# Side-chain substitutions in a minibinder against CmpD

A loop phenylalanine, flanked in sequence by an arginine and an aspartate, marked the modelled binding site on the bicarbonate transport ATP-binding protein CmpD. An 82-residue minibinder was varied against this site, with each step made on the incumbent, the best design so far. All structures and binding changes were computed, and none was checked by measurement.

Target sequence: MAAQVTAVSMPLLVCADLRKTFNAGLAGARPALNGVDLALDRGDFVVIIGSNGAGKSTLLNTIAGAIEPDGGSIALDGQDITGLAAHRRAGMIARVFQDPMIGTAAAMTIEENLALAEQRGQRRGFARHLDGAKRDRYRALLAGLALGMEDRLSTPVAQLSGGQRQALSLIMASLSRPSLLLLDEHTAALDPRTADLIMATTLRIVAEQSLTTLMVTHNMRQAIETGNRLVMMDAGRIRDDIGGTEKARLTPADLVEKFRIENDRMLLGT

Starting binder: GLDIKIVEFLEKENHVSIAVKVEDDGETVGEILIDLSRDEDDDDGRFKVNNFYGYFDDDDFDDLEEIEFIIEIIIELVNARR

The two are predicted to dock like this:
């Protein structure tokens, strides 16, 4: 009887000493990542906060493969992906963008978009045309959103509201069966009521599928109330990484005070 | 032969989304949605893939290599326009 040596939990994502400077060697050189170390265990929901220019977007883009780091490494599920282009990472990493107009094909129908996402990153072209069983699954997924979309599979996405598009983007990201979900301020462009709905939908989908998630937000309440870990970035570095009972005890006021003190220093100097 | 049909083209300052259908004799054999982006701080200005959905269902082709070829064409076309 062999107990698996892997009984010890292995990280899903490991970023080691990630570095990136834009325009290196030029007068306008801009350091964006200055040695980022970050690891996510499977099932983690990590929320990243920090000021503009702290490196949050650069970090997400580097993990997604849209930016090649100058140094360091990225491993996903034990595989070094540092040199892989984003489309080769697409079978493992899915992303929901801030702009609800991005991430869907507006001229295509809801069911066509869902089928596109479900087949993402597969090596075999055994994609079948839409059939009754697929449509029934899609209706059930959409009914769970409570946005009135389940009876509109043939509707072009262009006819959806921004909130409906973001909900569709979330479903598409989950259907692609990613190892890692990236959320890039995905509620920031929505009115408050719609943002709350999309956040609630996000949490339900992540929980139901145990998706490992990395979310960037400027919303301190979301940062406190969402996920099991909170990471604060500043000047291309991780300053805090708080989880467990320590995170559970944080209040928005605690974060505003910590963030305000560090921001006052940044605003007065670099 | 294969025909590539642009179904959607959404262009923003630092982001481009493109959806294509790939047809063989009028039958859709592939569909691809690609999100390209650039960092506004990157003076290089070159758009790179940031998200991808798609499939290619043709018994005569290796799906992965054909998808990569189509993606590279799209990347070069987007960057050449800029």
């Amino acid at each position: 009887m062999a107990a698996q040596v892997t009984a010890v939990s292995m990280p899903l994502l490991v970023c080691a000493d990630l570095r990136k400077t834009f325009n290196a060697g030029l007068a306008g050189a801009r350091p964006a990542l200055n040695g980022v170390d970050l690891a996510l265990d499977r099932g983690d929901f990590v929320v990243i906060i920090g000021s503009n220019g702290a490196g949050k977007s650069t970090l997400l883009n580097t993990i997604a493969g849209a930016i090649e780091p100058d140094g360091g490494s990225i491993a996903l599920d034990g595989q070094d992906i540092t040199g892989l282009a984003a489309h080769r990472r697409a079978g493992m990493i899915a992303r929901v963008f801030q702009d609800p107009m991005i991430g869907t094909a507006a001229a295509m129908t809801i069911e066509e978009n869902l089928a596109l996402a479900e087949q993402r990153g597969q090596r075999r072209g055994f994609a079948r045309h839409l059939d009754g069983a697929k449509r029934d699954r899609y209706r059930a997924l959409l009914a769970g959103l409570a946005l009135g979309m389940e009876d509109r599979l043939s509707t072009p996405v262009a006819q959806l509201s921004g909130g409906q598009r973001q909900a569709l983007s979330l479903i598409m990201a989950s259907l692609s069966r990613p190892s890692l979900l990236l959320l890039d301020e995905h509620t920031a462009a929505l009115d408050p009521r719609t943002a709350d709905l999309i956040m609630a939908t996000t949490l339900r989908i992540v929980a139901e599928q145990s998706l490992t998630t990395l979310m960037v937000t400027h919303n301190m309440r979301q940062a406190i109330e969402t996920g099991n870990r909170l990471v604060m970035m500043d000047a291309g570095r991780i300053r805090d990484d708080i989880g467990g009972t320590e995170k559970a005890r944080l209040t928005p006021a605690d974060l505003v005070e910590k963030f305000r003190i560090e921001n006052d220093r940044m605003l007065l100097g670099t | 032969g294969l025909d590539i049909k642009i179904v959607e083209f959404l262009e923003k300052e630092n982001h481009v989304s493109i959806a294509v259908k790939v047809e063989d004799d009028g039958e859709t054999v592939g569909e691809i949605l690609i999100d390209l982006s650039r960092d506004e701080d990157d003076d290089d200005g070159r758009f790179k893939v940031n998200n991808f959905y798609g499939y290619f269902d043709d018994d005569d082709f290796d799906d992965l290599e054909e998808i990569e070829f189509i993606i590279e064409i799209i990347i070069e076309l987007v960057n050449a326009r800029r």

Substitutions always refer to the binder.

## 1. Asp63His

Asp63, in the binder's helix, grazed target Arg123 and Arg124. In silico, Asp63His left affinity about unchanged, and it was not kept. The histidine brushed only Arg123, suggesting that the original negative charge contributed little despite the nearby arginines.

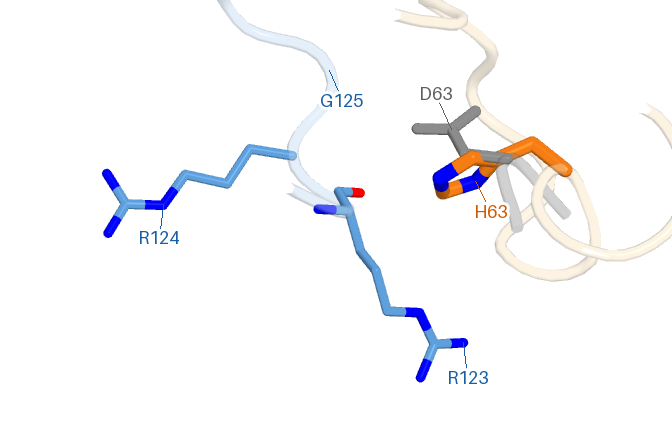
Asp63His near target Arg123, Arg124 and Gly125, with the old side chain gray, the new one orange and target residues blue. Throughout, dashed lines are the polar contacts of just the one model drawn; a bond that most other predictions lack is treated as absent in the text.

## 2. Ile32Val and Leu33Val

In the binder's third strand, Ile32 skimmed target Leu116, while Leu33 rested against target Thr104 and Ala105. The double valine variant was predicted to bind far less strongly than the incumbent and was dropped. No reliable binding arrangement emerged. Shorter side chains may have loosened the interface or the binder's core, but their effects could not be separated.

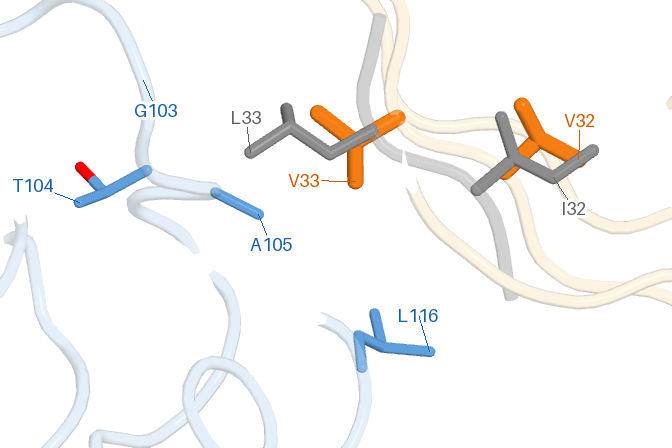
Ile32Val and Leu33Val with target Gly103, Thr104, Ala105 and Leu116.

## 3. Asp63Gln

Asp63, lightly touching target Arg123 and Arg124, was next replaced by glutamine. Against the incumbent, predicted binding was equivalent, so aspartate stayed. Gln63 hydrogen-bonded to the Arg124 backbone without evident benefit, perhaps because a peripheral hydrogen bond merely replaces one with water.

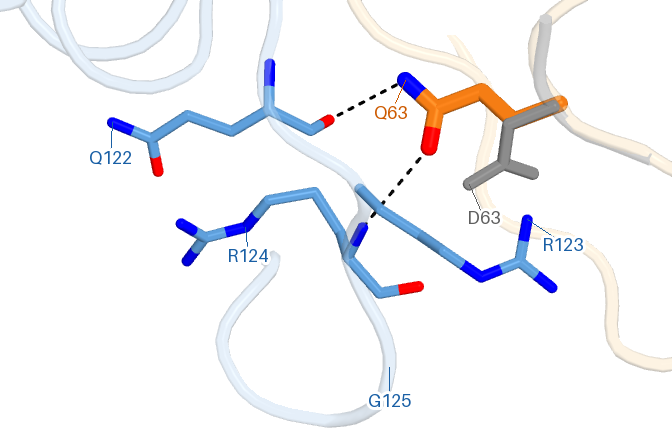
Asp63Gln beside target Gln122, Arg123, Arg124 and Gly125.

## 4. Asp41Ala and Asn51Lys

Binder loop residue Asp41 formed a salt bridge with target Arg30 and a backbone hydrogen bond to target Asn23. Asn51, in the fourth strand, lay against target Phe97. Together, Asp41Ala and Asn51Lys were expected to weaken the complex greatly and were discarded. The variant could not be placed confidently on the target. Losing the salt bridge or adding a positive charge near Phe97 could have been responsible.

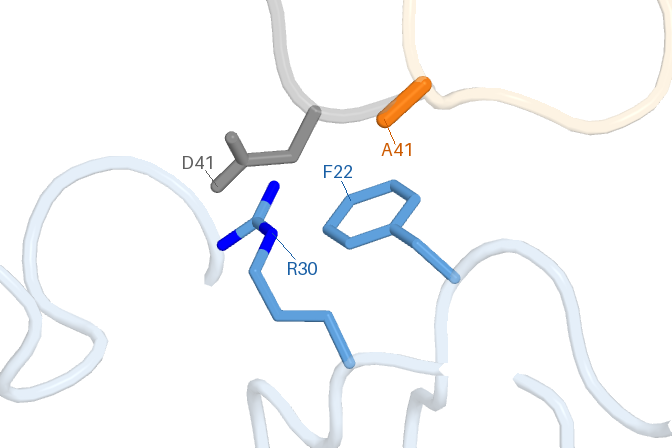
Asp41Ala with target Phe22 and Arg30.

## 5. Gly54Thr

Gly54, in the fourth strand, made glancing contact with target Leu116, Gln119, Arg120 and Gly121. Gly54Thr was judged worse for predicted binding and was not retained. Threonine brushed the same residues except Gly121, and binder Asp41 lost its backbone hydrogen bond to target Asn23. A branched side chain may have disturbed how the strand sat.

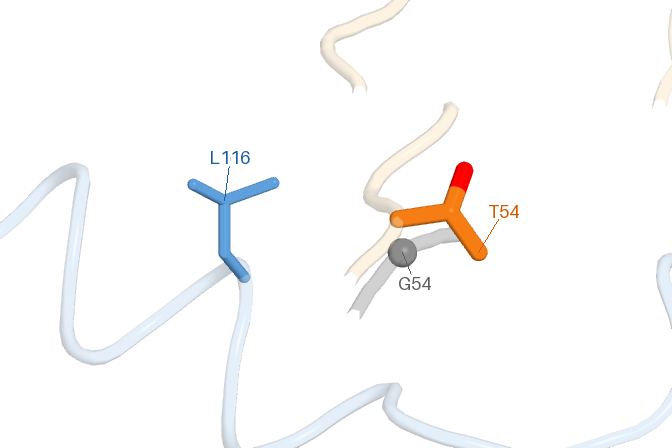
Gly54Thr next to target Leu116.

## 6. Phe56Val

Phe56, further along that strand, had no persistent contact with the target. In the calculations, Phe56Val did not appreciably alter affinity, and the incumbent stood. Valine made no lasting contact either, so the aromatic ring appeared dispensable.

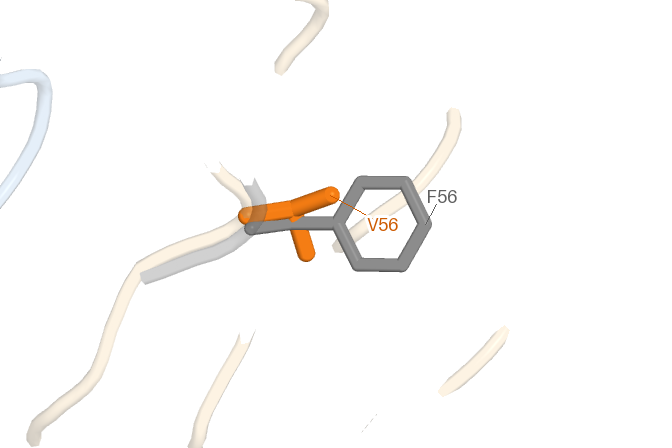
Phe56Val, with no target residue close enough to be drawn.

## 7. Glu8Lys and Ala19Val

Glu8, in the first strand, lay against target Ala105 and Ala106 and hydrogen-bonded to the backbone of Ala106 and Ala107. Ala19, in the second, grazed target Ala105 and Met108. The Glu8Lys/Ala19Val variant seemed, in the model, to bind less strongly than the incumbent and was set aside.

Lys8 only brushed Ala107, while Val19 kept alanine's light contacts. The binder shifted, gaining contacts through Tyr53 and Gly54 but losing others through Asp42, Asp43 and Val49. Unlike glutamate, lysine cannot accept hydrogen bonds from backbone amides, a plausible cause, although Val19 may have contributed.

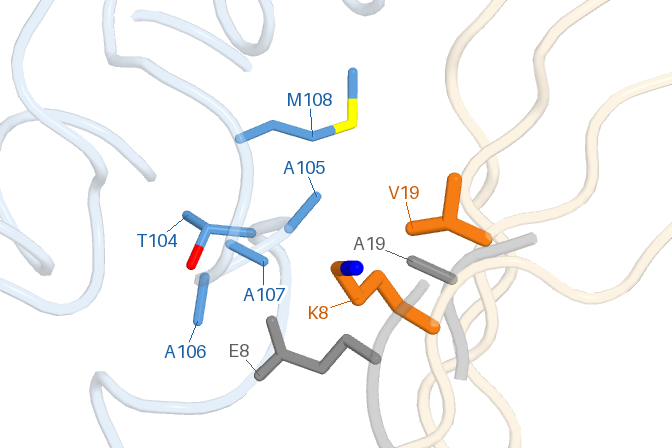
Glu8Lys and Ala19Val along target Thr104, Ala105, Ala106, Ala107 and Met108.

## 8. Lys12Arg

Lys12, in the first strand, formed a salt bridge with target Asp99. Relative to the incumbent, Lys12Arg gave stronger predicted binding and was carried forward. Arginine made the same salt bridge, so the contacts alone did not explain the gain. Its flat guanidinium group may have paired better with the carboxylate.

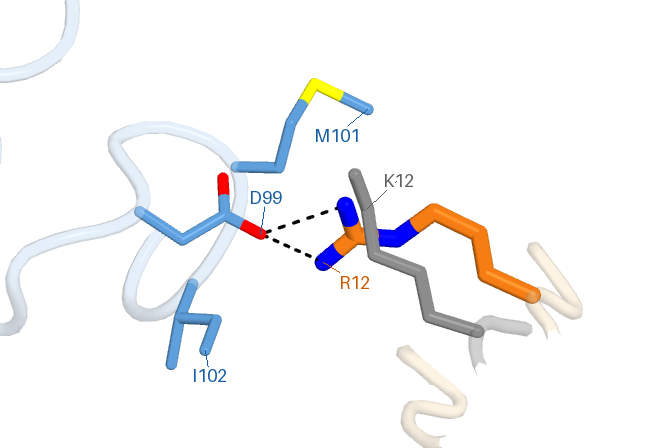
Lys12Arg facing target Asp99, Met101 and Ile102.

## 9. Gly54Ala

In the new incumbent, Gly54 grazed only target Leu116. Gly54Ala was expected to weaken the complex and was not adopted. Alanine also brushed target Gln119 and Arg120. Binder Leu10, His15 and Asn50 gained contacts, but Asp35 and Asp57 lost hydrogen bonds to the target backbone at Gly103 and Gly125, respectively. Taken with threonine, this suggested that the position lacked room for a side chain or needed glycine's flexibility.

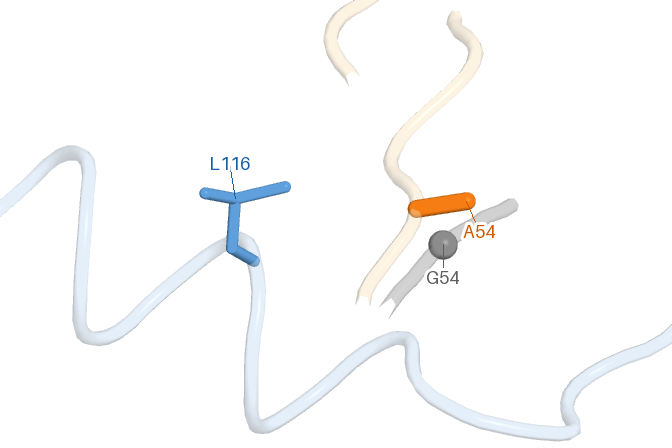
Gly54Ala next to target Leu116.

## 10. Arg12Trp and Glu66Val

Arg12 was paired with target Asp99, whereas Glu66, in the binder's helix, had no sustained target contact. Arg12Trp with Glu66Val was judged better for predicted binding, and the variant became the incumbent. Trp12 hydrogen-bonded to Asp99 and packed against it, Met101 and Ile102, while Val66 stayed clear of the target. An indole offers both a hydrogen-bond donor and a broad nonpolar face, which probably suited this mixed patch, though neither substitution was tested alone.

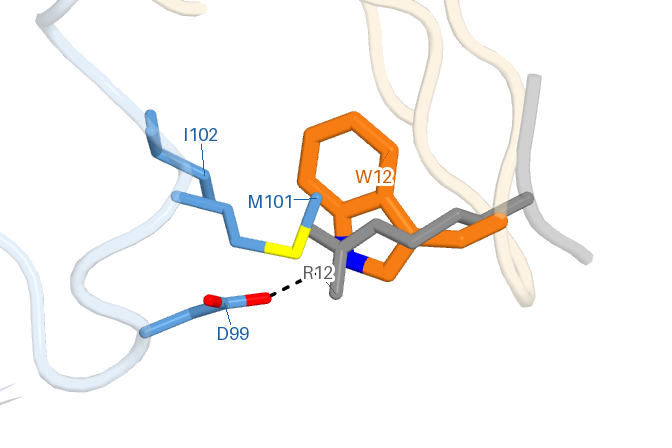
Arg12Trp facing target Asp99, Met101 and Ile102.

## 11. Asn50Val

Asn50, in the fourth strand, hydrogen-bonded to target Arg95 and leaned on target Phe97. In silico, Asn50Val raised affinity, and it joined the incumbent. Valine kept the Phe97 contact and gave up the Arg95 bonds. Elsewhere, binder Asp42 and Asp43 gained salt bridges to target Arg30 and Lys20, respectively, although Asp43 stopped packing on Asn23 and binder Glu13 approached the like-charged Asp99. A nonpolar, strand-favoring residue probably suited the aromatic neighbor.

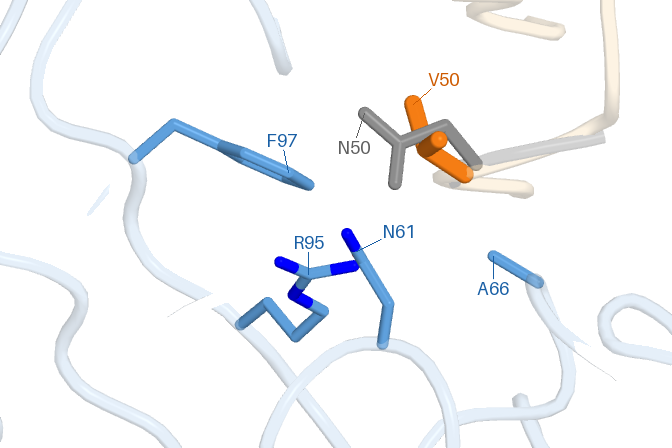
Asn50Val among target Asn61, Ala66, Arg95 and Phe97.

## 12. Trp12Arg and Gly30Ala

Trp12 spanned target Asp99, Met101 and Ile102, while binder Gly30, in the third strand, made no regular target contact. The Trp12Arg/Gly30Ala variant appeared to bind less strongly in the model, so the incumbent remained. Arg12 restored the salt bridge and touched Met101 but not Ile102, and Ala30 made no lasting contact. Binder Asp39 lost its salt bridge to target Arg30, and Tyr55 its packing on target Leu116. The result was consistent with a preference for tryptophan, without excluding a cost from Ala30.

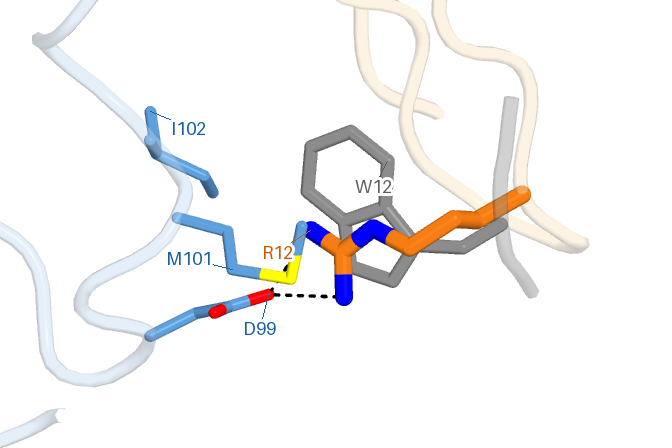
Trp12Arg facing target Asp99, Met101 and Ile102.

## 13. Val49Trp and Asp57Ala

At opposite ends of the fourth strand, Val49 sat against target Ala86 and Asp57 against target Gly125. Compared with the incumbent, Val49Trp with Asp57Ala gave far weaker predicted binding and was rejected. Trp49 reached Ala86 and His87, while Ala57 only skimmed Arg123 and Arg124. Binder Phe52 and Tyr55 lost their packing on target His87 and Leu116, respectively. The bulky indole may have displaced the strand, or the missing aspartate may have released its far end.

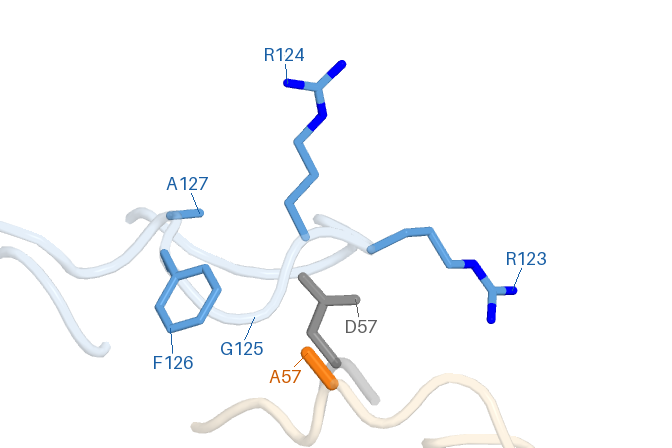
Asp57Ala near target Arg123, Arg124, Gly125, Phe126 and Ala127.

## 14. His15Phe

His15, in the second strand, rested on target Ile102. His15Phe was expected to weaken the complex and was not kept. Phenylalanine contacted both Met101 and Ile102, but binder Trp12 lost its hydrogen bond to Asp99 and its packing on Asp99 and Ile102. The two rings probably competed for one patch.

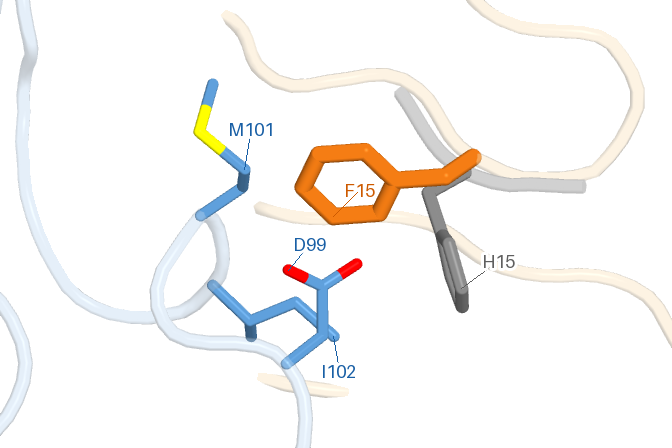
His15Phe with target Asp99, Met101 and Ile102.

## The final design and the target's preferences

The best design, from step 11, carried Lys12Trp, Asn50Val and Glu66Val. It had a confidently modelled interface and was predicted to bind far better than the starting design.

Final binder: GLDIKIVEFLEWENHVSIAVKVEDDGETVGEILIDLSRDEDDDDGRFKVVNFYGYFDDDDFDDLEVIEFIIEIIIELVNARR

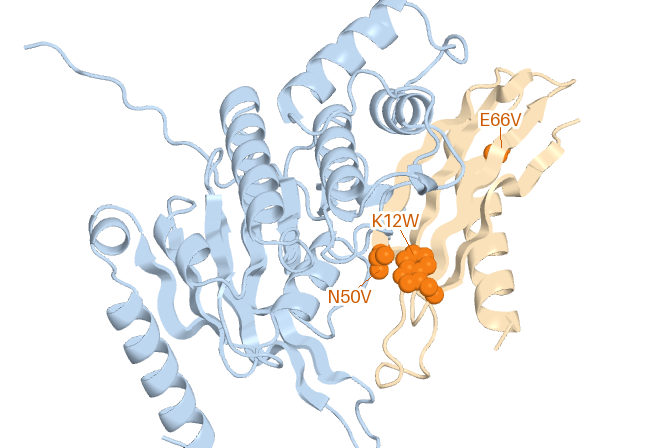
The final complex, with the target pale blue, the binder pale orange and side chains differing from the start as orange spheres.

The predictions favored tryptophan at binder position 12, donating a hydrogen bond to target Asp99 while covering Met101 and Ile102, with histidine beside it at 15. They also favored valine at 50 against target Phe97 and glycine at 54 near target Leu116.

Other interface positions were varied only in pairs or not at all, so their requirements were less certain. Binder Glu8 engaged the target backbone at Ala106 and Ala107, and Leu33 covered Thr104 and Ala105. The binder's aspartate-rich loop met target Lys20, Asn23 and Arg30. Aromatic Phe52, Tyr53 and Tyr55 lay across the target helices bearing His87, Leu116 and Met172, and Glu68 paired with target Arg88. Positions 56 and 63 tolerated the replacements tried.

The predictions argued against a side chain at 54 or phenylalanine at 15 beside Trp12. More tentatively, they disfavored lysine at 8 or 51, shortening 32 and 33, bulk at 49, and removing the aspartates at 41 or 57.